User: The target is a CIA30 family protein from Longimonas: MIMPLLSDASTLGPWTCVNDGVMGGQSTSRVMRRPDDGVLQFAGAVSLANNGGFASTKARCSVDLSGQTGIMLRLQGPPCRYRLTLRTEPGGRISYRVPFWATPQPATHYLPFAQLRPMRRGQPRPDAPPFAAASICEIGFLIGDKQAGDFVLHVHRIQAYAAL

The starting binder is a nanobody: QVQLVETGGGLVQPGGSLRLSCAASGFTFSKAGMGWARQVPGKGLEWVSYIFRSGPMPYQDSVKGRFTISRDNAKSTVYLQMNSLKPEDTAVYYCATYYRDSETGGYKLSWGQGTQVTVSS

Structure prediction before any mutation:
Amino acid sequence: MIMPLLSDASTLGPWTCVNDGVMGGQSTSRVMRRPDDGVLQFAGAVSLANNGGFASTKARCSVDLSGQTGIMLRLQGPPCRYRLTLRTEPGGRISYRVPFWATPQPATHYLPFAQLRPMRRGQPRPDAPPFAAASICEIGFLIGDKQAGDFVLHVHRIQAYAAL
Amino acid sequence: QVQLVETGGGLVQPGGSLRLSCAASGFTFSKAGMGWARQVPGKGLEWVSYIFRSGPMPYQDSVKGRFTISRDNAKSTVYLQMNSLKPEDTAVYYCATYYRDSETGGYKLSWGQGTQVTVSS
């Protein structure tokens, strides 16, 4: 079963950016859905200044993906390492993250929930609760890993998938 | 109209060096990312390296430490310095750019015509 997540506002709320400015950093980003084709554009610049080094975007949701294996992404952009981020508690401090590499050709990425690792402020938290697919309240993308400079990511599809 | 023209390919012995150049026109070069990909015989197209306007220069693991990407914005040119060449580096090397088209506002991926690099004794 394929469950589209990047299709309308009833599944995902508005996309917003959260960058390292909340901790004094100077990274910037913008996010928009293109009106013609609905492609999510996440773009900006990562700065390492002032102990910063990340940009992120996120959308609120309330989805139960129990019975699914993971998230499928179809996307493209200059080669950069990004992380898919999921949260399961509104206002909670733990995000569950899995990395992927973008490529300039459109490519499909299958990101199993089993590969998610709990993080807080970029630090591993192996003591965090196991990821619970029944209570996903936020989905997002993050770029960091000391990758200073411009970036652009175009996300064509976000879907839940079940492996056979 | 975007044009990318690669030069500098040729035949070289293992352990040798080559420098590829890619002259670009038809877009604002200084604001675009530039990269190199290669078509190895019997394999698909693979990215070798990419240089952002002001960002990281990721390299494929198999060329890391041997290849260096650079750019000269005044000449609208991107380079790939290839050292310690091996027979497995034999490929057609393509220059590419993922750039914003000012007419449509959308991003496009454009390619050069390629230059052959052959590493053989």

Where do they meet?

Reply: The binder's CDR2 loop lies against the target's Pro78, Pro79, Cys80 and Asp150. CDR3 covers the target's Gln76 to Pro78, Val152, His154, Pro104 and Gln105. Numbering is sequential along each chain, with no antibody scheme. All structures and binding effects here are computed, and none is measured.

User: Step 1 is Pro58→Ser in CDR2, where the proline only grazes the target's Pro79. What happens?

Reply: It is predicted to diminish binding, so proline stays. No reliable pose emerges, and such a faint contact does little to explain why.

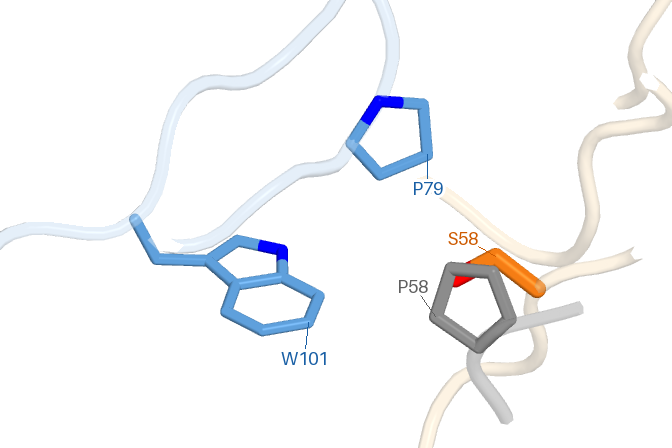
Pro58→Ser near the target's Pro79 and Trp101, with the old side chain gray, the new one orange and target residues blue. Dashes in these pictures mark polar contacts in a single prediction; a bond that most other predictions lack is treated as absent in the text.

User: Step 2 is Gly106→Arg in CDR3. The glycine has no steady contact with the target.

Reply: This is a predicted gain and becomes the best design so far. Arginine forms salt bridges with the target's Asp36 and Asp37, which probably outweigh repulsion from its nearby Arg34.

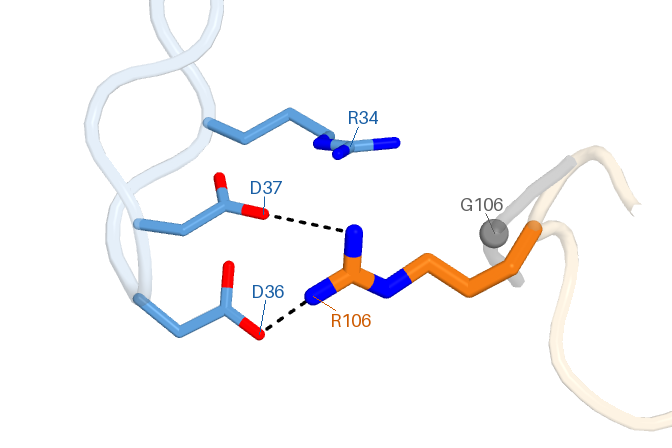
Gly106→Arg with the target's Arg34, Asp36 and Asp37.

User: Step 3 combines Tyr50→His, Tyr98→Trp and Arg106→Lys. Tyr50, in CDR2, rests on the target's Pro78, Pro79 and Pro104. Tyr98, in CDR3, contacts its Gln76, Gly77, Pro78 and Val152, and both touches and hydrogen-bonds to His154. Arg106 holds the two aspartates.

Reply: The set is expected to hurt badly and is dropped. No dependable pose is found, and the blame cannot be divided among three substitutions.

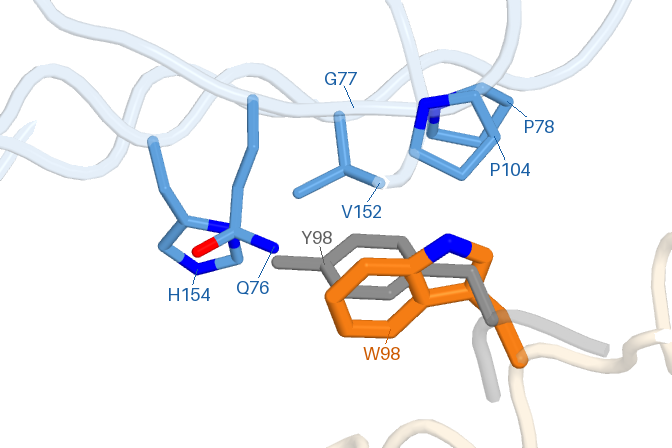
Tyr98→Trp with the target's Gln76 to Pro78, Val152 and His154.

User: What about step 4, Tyr107→Ile? This CDR3 tyrosine lies on the target's Val152 and His154.

Reply: It is a large predicted loss, with no settled pose, so tyrosine remains. In this version of the loop, a broad ring may cover that strand surface better than a short, branched side chain.

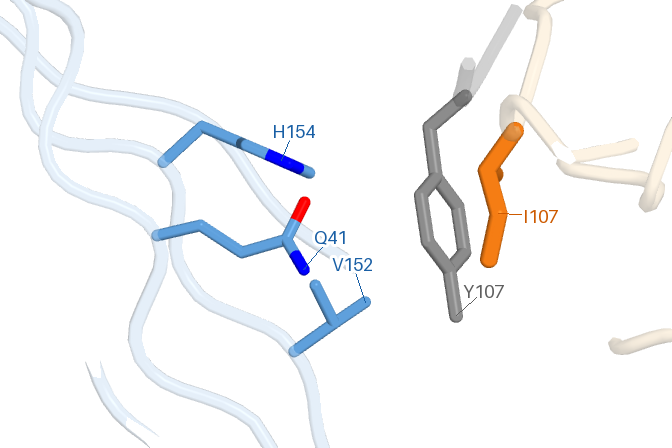
Tyr107→Ile with the target's Gln41, Val152 and His154.

User: Step 5 is Leu109→Glu, also in CDR3. The leucine sits against the target's Pro104 and Gln105.

Reply: It is predicted to diminish binding and is not kept. The placement becomes uncertain, possibly because leucine's fit against that target loop is lost.

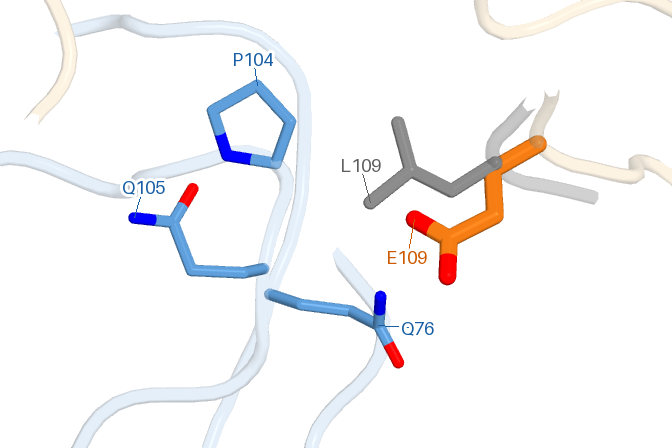
Leu109→Glu with the target's Gln76, Pro104 and Gln105.

User: Step 6 tries Tyr107→Met, again replacing the ring on the target's Val152 and His154.

Reply: Methionine is expected to hurt severely and is set aside. It gives no trustworthy pose, suggesting that a flexible hydrophobic chain cannot stand in for the ring here either.

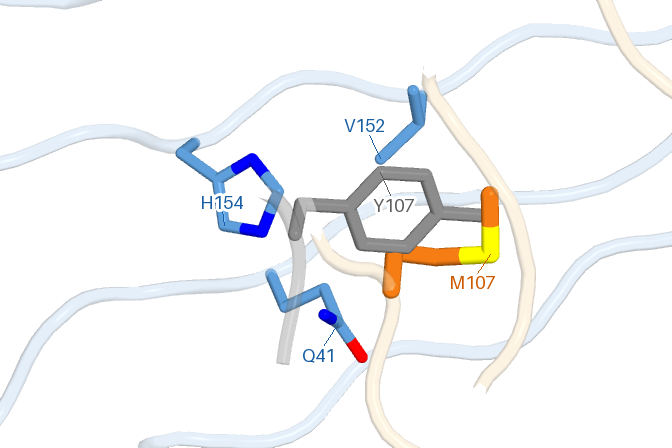
Tyr107→Met with the target's Gln41, Val152 and His154.

User: Step 7 is Tyr98→Ile alone. That tyrosine spans the target's Gln76 to Pro78, Val152 and His154.

Reply: The predicted loss is large, and Tyr98 stays. No clear pose results. Isoleucine has less reach and no hydroxyl, so it probably cannot both bridge those segments and hydrogen-bond to the target's His154.

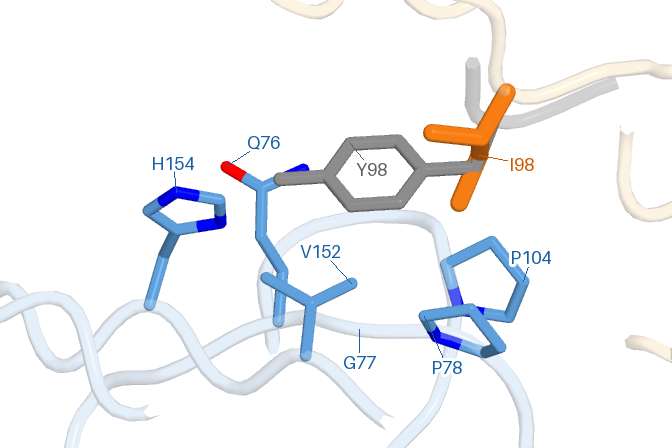
Tyr98→Ile with the target's Gln76 to Pro78, Val152 and His154.

User: And step 8, Leu109→Met, at the contact with the target's Pro104 and Gln105?

Reply: It is predicted to diminish binding sharply, leaving no reliable pose, so leucine is retained. The contacts do not explain why so mild a substitution costs so much.

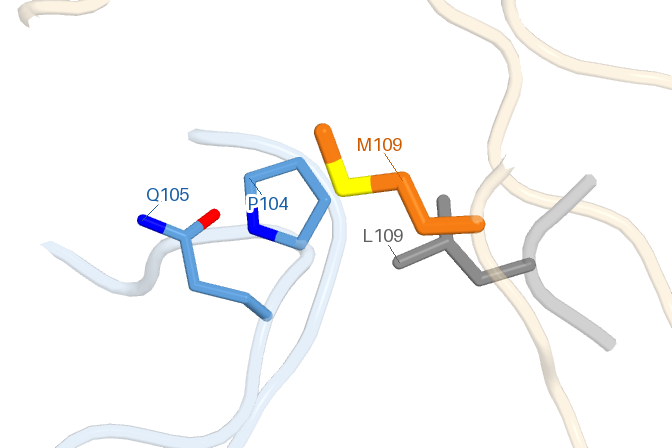
Leu109→Met with the target's Pro104 and Gln105.

User: Step 9 joins Gly55→Tyr, Pro58→Ser and Tyr107→His. Gly55, in CDR2, brushes the target's Ala148. Pro58 now rests on its Pro79 and Trp101, and Tyr107 on Val152 and His154.

Reply: Together they bring a large predicted loss and are discarded. The pose is unresolved. Serine at 58 and other replacements at 107 are already unfavorable alone, so this says little about Gly55.

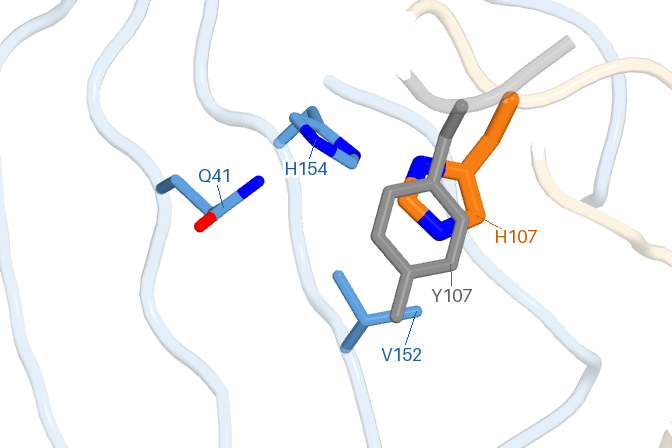
Tyr107→His with the target's Gln41, Val152 and His154.

User: Step 10 is Pro58→Val, replacing the proline against the target's Pro79 and Trp101.

Reply: It is predicted to boost binding, giving a new best design so far. Valine keeps only the contact with the target's Trp101. A compact nonpolar group may suit that ring better than serine does, though the contacts do not show why valine beats proline.

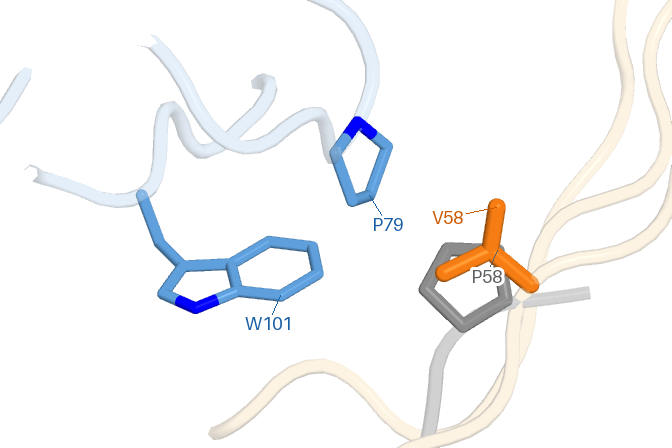
Pro58→Val with the target's Pro79 and Trp101.

User: Step 11 combines Tyr50→Asn, Tyr98→Leu and Leu109→Asn. Tyr50 covers the target's Pro78 and Pro79, Tyr98 its Gln76 to Pro78 and His154, and Leu109 its Pro104 and Gln105.

Reply: They are expected to hurt greatly, and none carries forward. No firm pose appears. Removing two rings and a leucine plausibly strips away much of the nonpolar contact with the target's prolines.

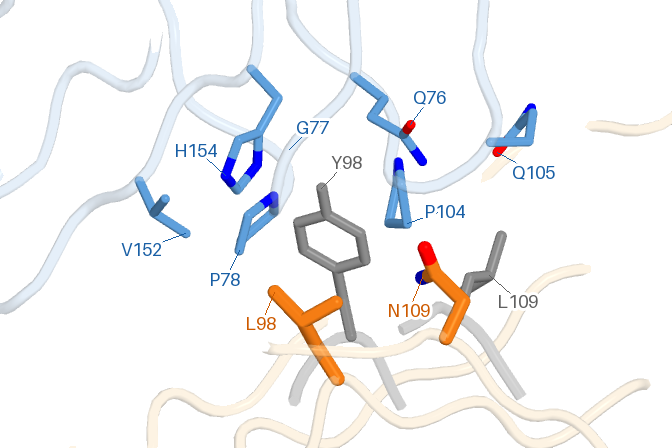
Tyr98→Leu and Leu109→Asn with the target's Pro78, Pro104, Gln105 and His154.

User: Step 12 repeats Tyr107→Ile, now with Val58 present. The tyrosine still touches the target's Val152 and His154.

Reply: Again the predicted loss is large and the pose uncertain, so tyrosine stays. The CDR2 substitution apparently does nothing to make isoleucine fit here.

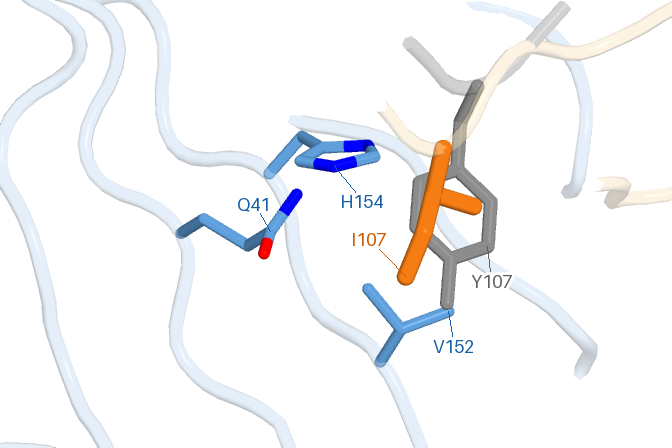
Tyr107→Ile with the target's Gln41, Val152 and His154.

User: Step 13 is Arg106→Trp. The arginine pairs with the target's Asp36 and Asp37, close to its Arg34.

Reply: It is predicted to boost binding strongly and becomes the best design so far. Tryptophan lies across the target's Met32, Arg33, Arg34 and Gln41. Broad packing on these strands, without charge repulsion, seems worth more than the salt bridges.

The rest of the interface shifts too. The binder's Gly105 gains a backbone hydrogen bond to the target's Gln41, Arg53 packs against the target's Asp150, and Val58 moves from the target's Trp101 to Pro79. The binder's Trp47 loses its hydrogen bond to Gln105, and Tyr98 its packing on Gln76.

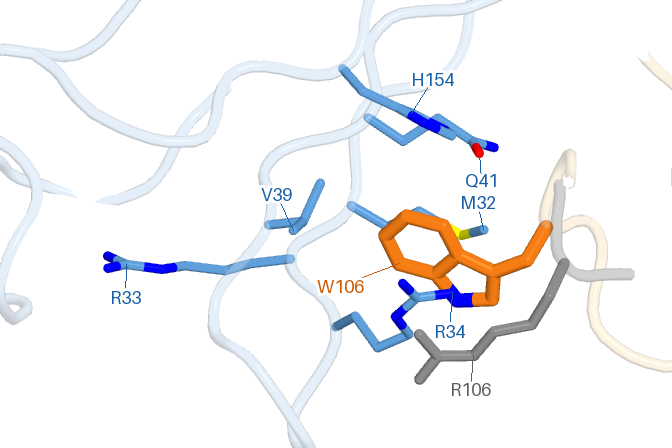
Arg106→Trp with the target's Met32, Arg33, Arg34 and Gln41.

User: Step 14 brings Tyr50→Leu, Tyr98→Gly and Trp106→Arg. Tyr50 lies on the target's Pro78 and Pro79. Tyr98 hydrogen-bonds to the target's Gly77 backbone and touches Pro78, Pro104 and Val152. Trp106 covers the target's Met32 to Arg34 and Gln41.

Reply: This is a large predicted loss with no credible pose, and it is rejected. Three aromatic contacts go at once, so their separate costs are unknown.

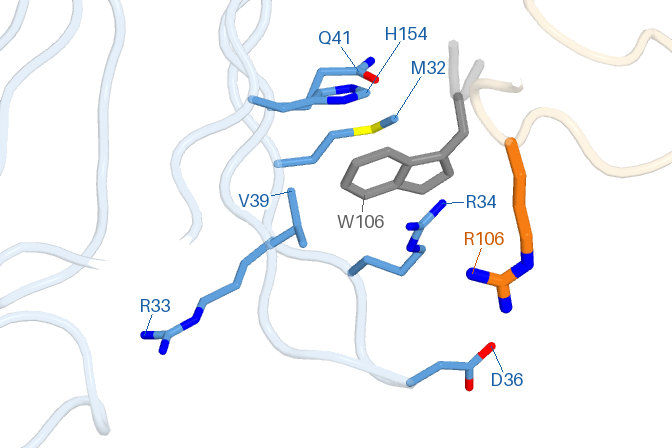
Trp106→Arg with the target's Met32 to Arg34, Asp36 and Gln41.

User: Step 15 is Tyr107→Ile, Lys108→Arg and Leu109→Glu. Tyr107 now touches the target's Val152 and makes a backbone hydrogen bond to its Gln41. Lys108 has no steady partner, and Leu109 only skims the target's Gln76 and Pro104.

Reply: The trio is expected to help and becomes the best design so far. Ile107 packs against the target's Gln41 and Val152, with backbone hydrogen bonds to Arg34 and Gln41. Arg108 forms a salt bridge with the target's Asp36 and leans on Arg34 despite their like charges. Glu109 pairs with that same Arg34, touches Gln76 and hydrogen-bonds to His154.

Elsewhere, the binder's Tyr98 gains a hydrogen bond to Gln76 and packing on His154, its Leu45 meets Gln105, and its Gly105 lets go of Gln41.

Ile107 and Glu109 are each predicted losses alone in earlier designs. With Trp106 present, the old residues have weaker packing to give up, and the new ones may support each other around the target's Arg34. No single substitution can take the credit.

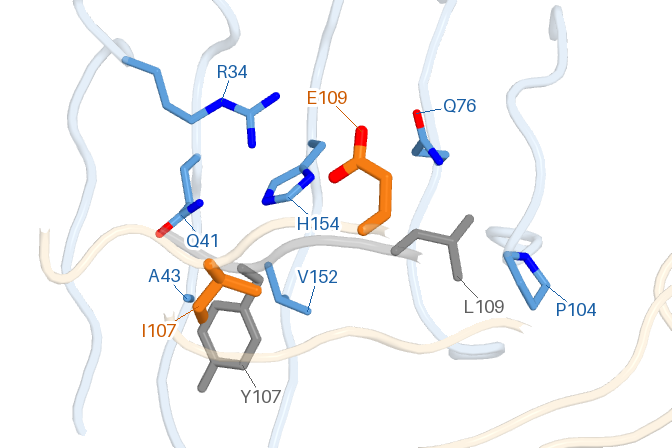
Tyr107→Ile and Leu109→Glu with the target's Arg34, Gln41, Gln76, Val152 and His154.

User: Step 16 is Arg53→Ser, Arg108→Thr and Glu109→Leu. These residues form salt bridges with the target's Asp150, Asp36 and Arg34, respectively.

Reply: The combination is predicted to diminish binding and is not adopted. Ser53 manages a hydrogen bond to the target's Asp150, Thr108 has no steady contact, and Leu109 just brushes the target's Gln76 and Pro104. The binder's Trp106 gains Val39 and His154 as partners, but its Leu45 loses Gln105 and Tyr98 loses the bond to Gln76. Giving up three salt bridges is the likely cost.

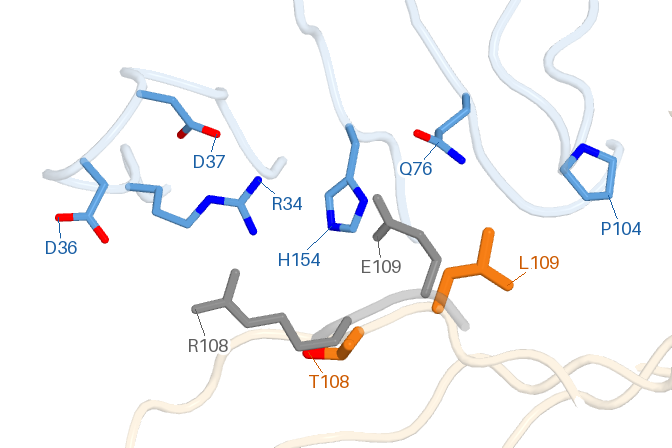
Arg108→Thr and Glu109→Leu with the target's Arg34, Asp36, Gln76 and His154.

User: Step 17 is Arg108→Pro alone, where arginine contacts the target's Arg34 and Asp36.

Reply: It is expected to hurt badly, so arginine stays. No reliable pose emerges. Proline cannot form the salt bridge, and its rigid backbone may also distort CDR3.

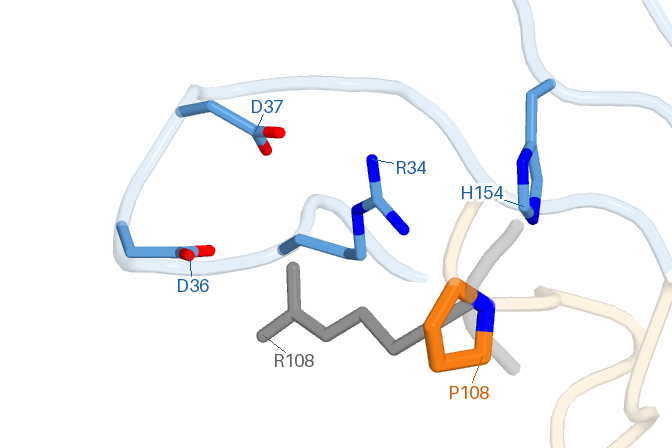
Arg108→Pro with the target's Arg34, Asp36 and Asp37.

User: Step 18 combines Phe52→Trp, Tyr98→Arg and Arg108→Gly. Phe52, in CDR2, rests on the target's Pro78 and Cys80. Tyr98 hydrogen-bonds to the target's Gln76 and the backbones of Gly77 and Pro104, amid Pro78, Val152 and His154. Arg108 pairs with the target's Asp36.

Reply: The predicted loss is large, the pose is undefined, and the set is dropped. Losing Tyr98 could be enough, judging by step 7, but the three effects are not separated.

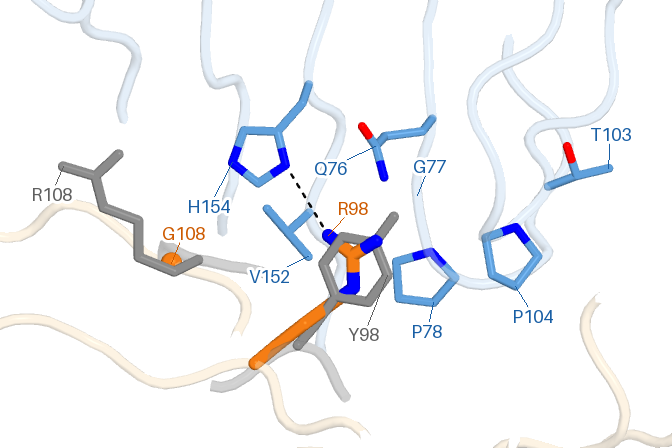
Tyr98→Arg and Arg108→Gly with the target's Gln76 to Pro78, Pro104 and His154.

User: Which design comes out best overall?

Reply: The one from step 15, a large predicted gain over the start with a confidently modelled interface. It carries Pro58→Val, Gly106→Trp, Tyr107→Ile, Lys108→Arg and Leu109→Glu.

Its sequence is: QVQLVETGGGLVQPGGSLRLSCAASGFTFSKAGMGWARQVPGKGLEWVSYIFRSGPMVYQDSVKGRFTISRDNAKSTVYLQMNSLKPEDTAVYYCATYYRDSETGWIRESWGQGTQVTVSS

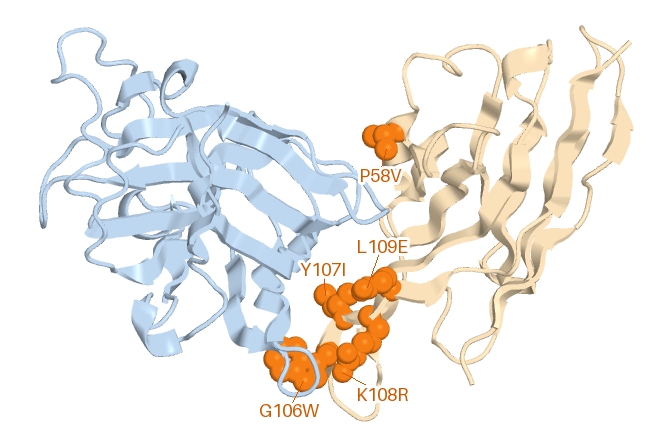
The whole final complex, with the target pale blue, the binder pale orange and side chains that differ from the start as orange spheres.

User: What does this target want from a binder?

Reply: The predictions favor aromatic cover for its proline-rich loops. The binder's Tyr98 is central, combining packing with hydrogen bonds, and every variant replacing it is a large predicted loss. Trp47, Tyr50 and Phe52 also cover target prolines, though none is tested alone. At binder position 58, nonpolar valine is preferred to proline or serine.

The clearest predicted gain is tryptophan at 106, spread over the target's Met32, Arg34 and Gln41. Around these contacts, the predictions favor complementary charges as a group: binder Arg53, Arg108 and Glu109 facing the target's Asp150, Asp36 and Arg34.

They argue against proline at 108, removing several rings together, and changing 107 or 109 alone in the earlier loop. Ile107 and Glu109 are favored only as a pair, alongside Trp106 and Arg108.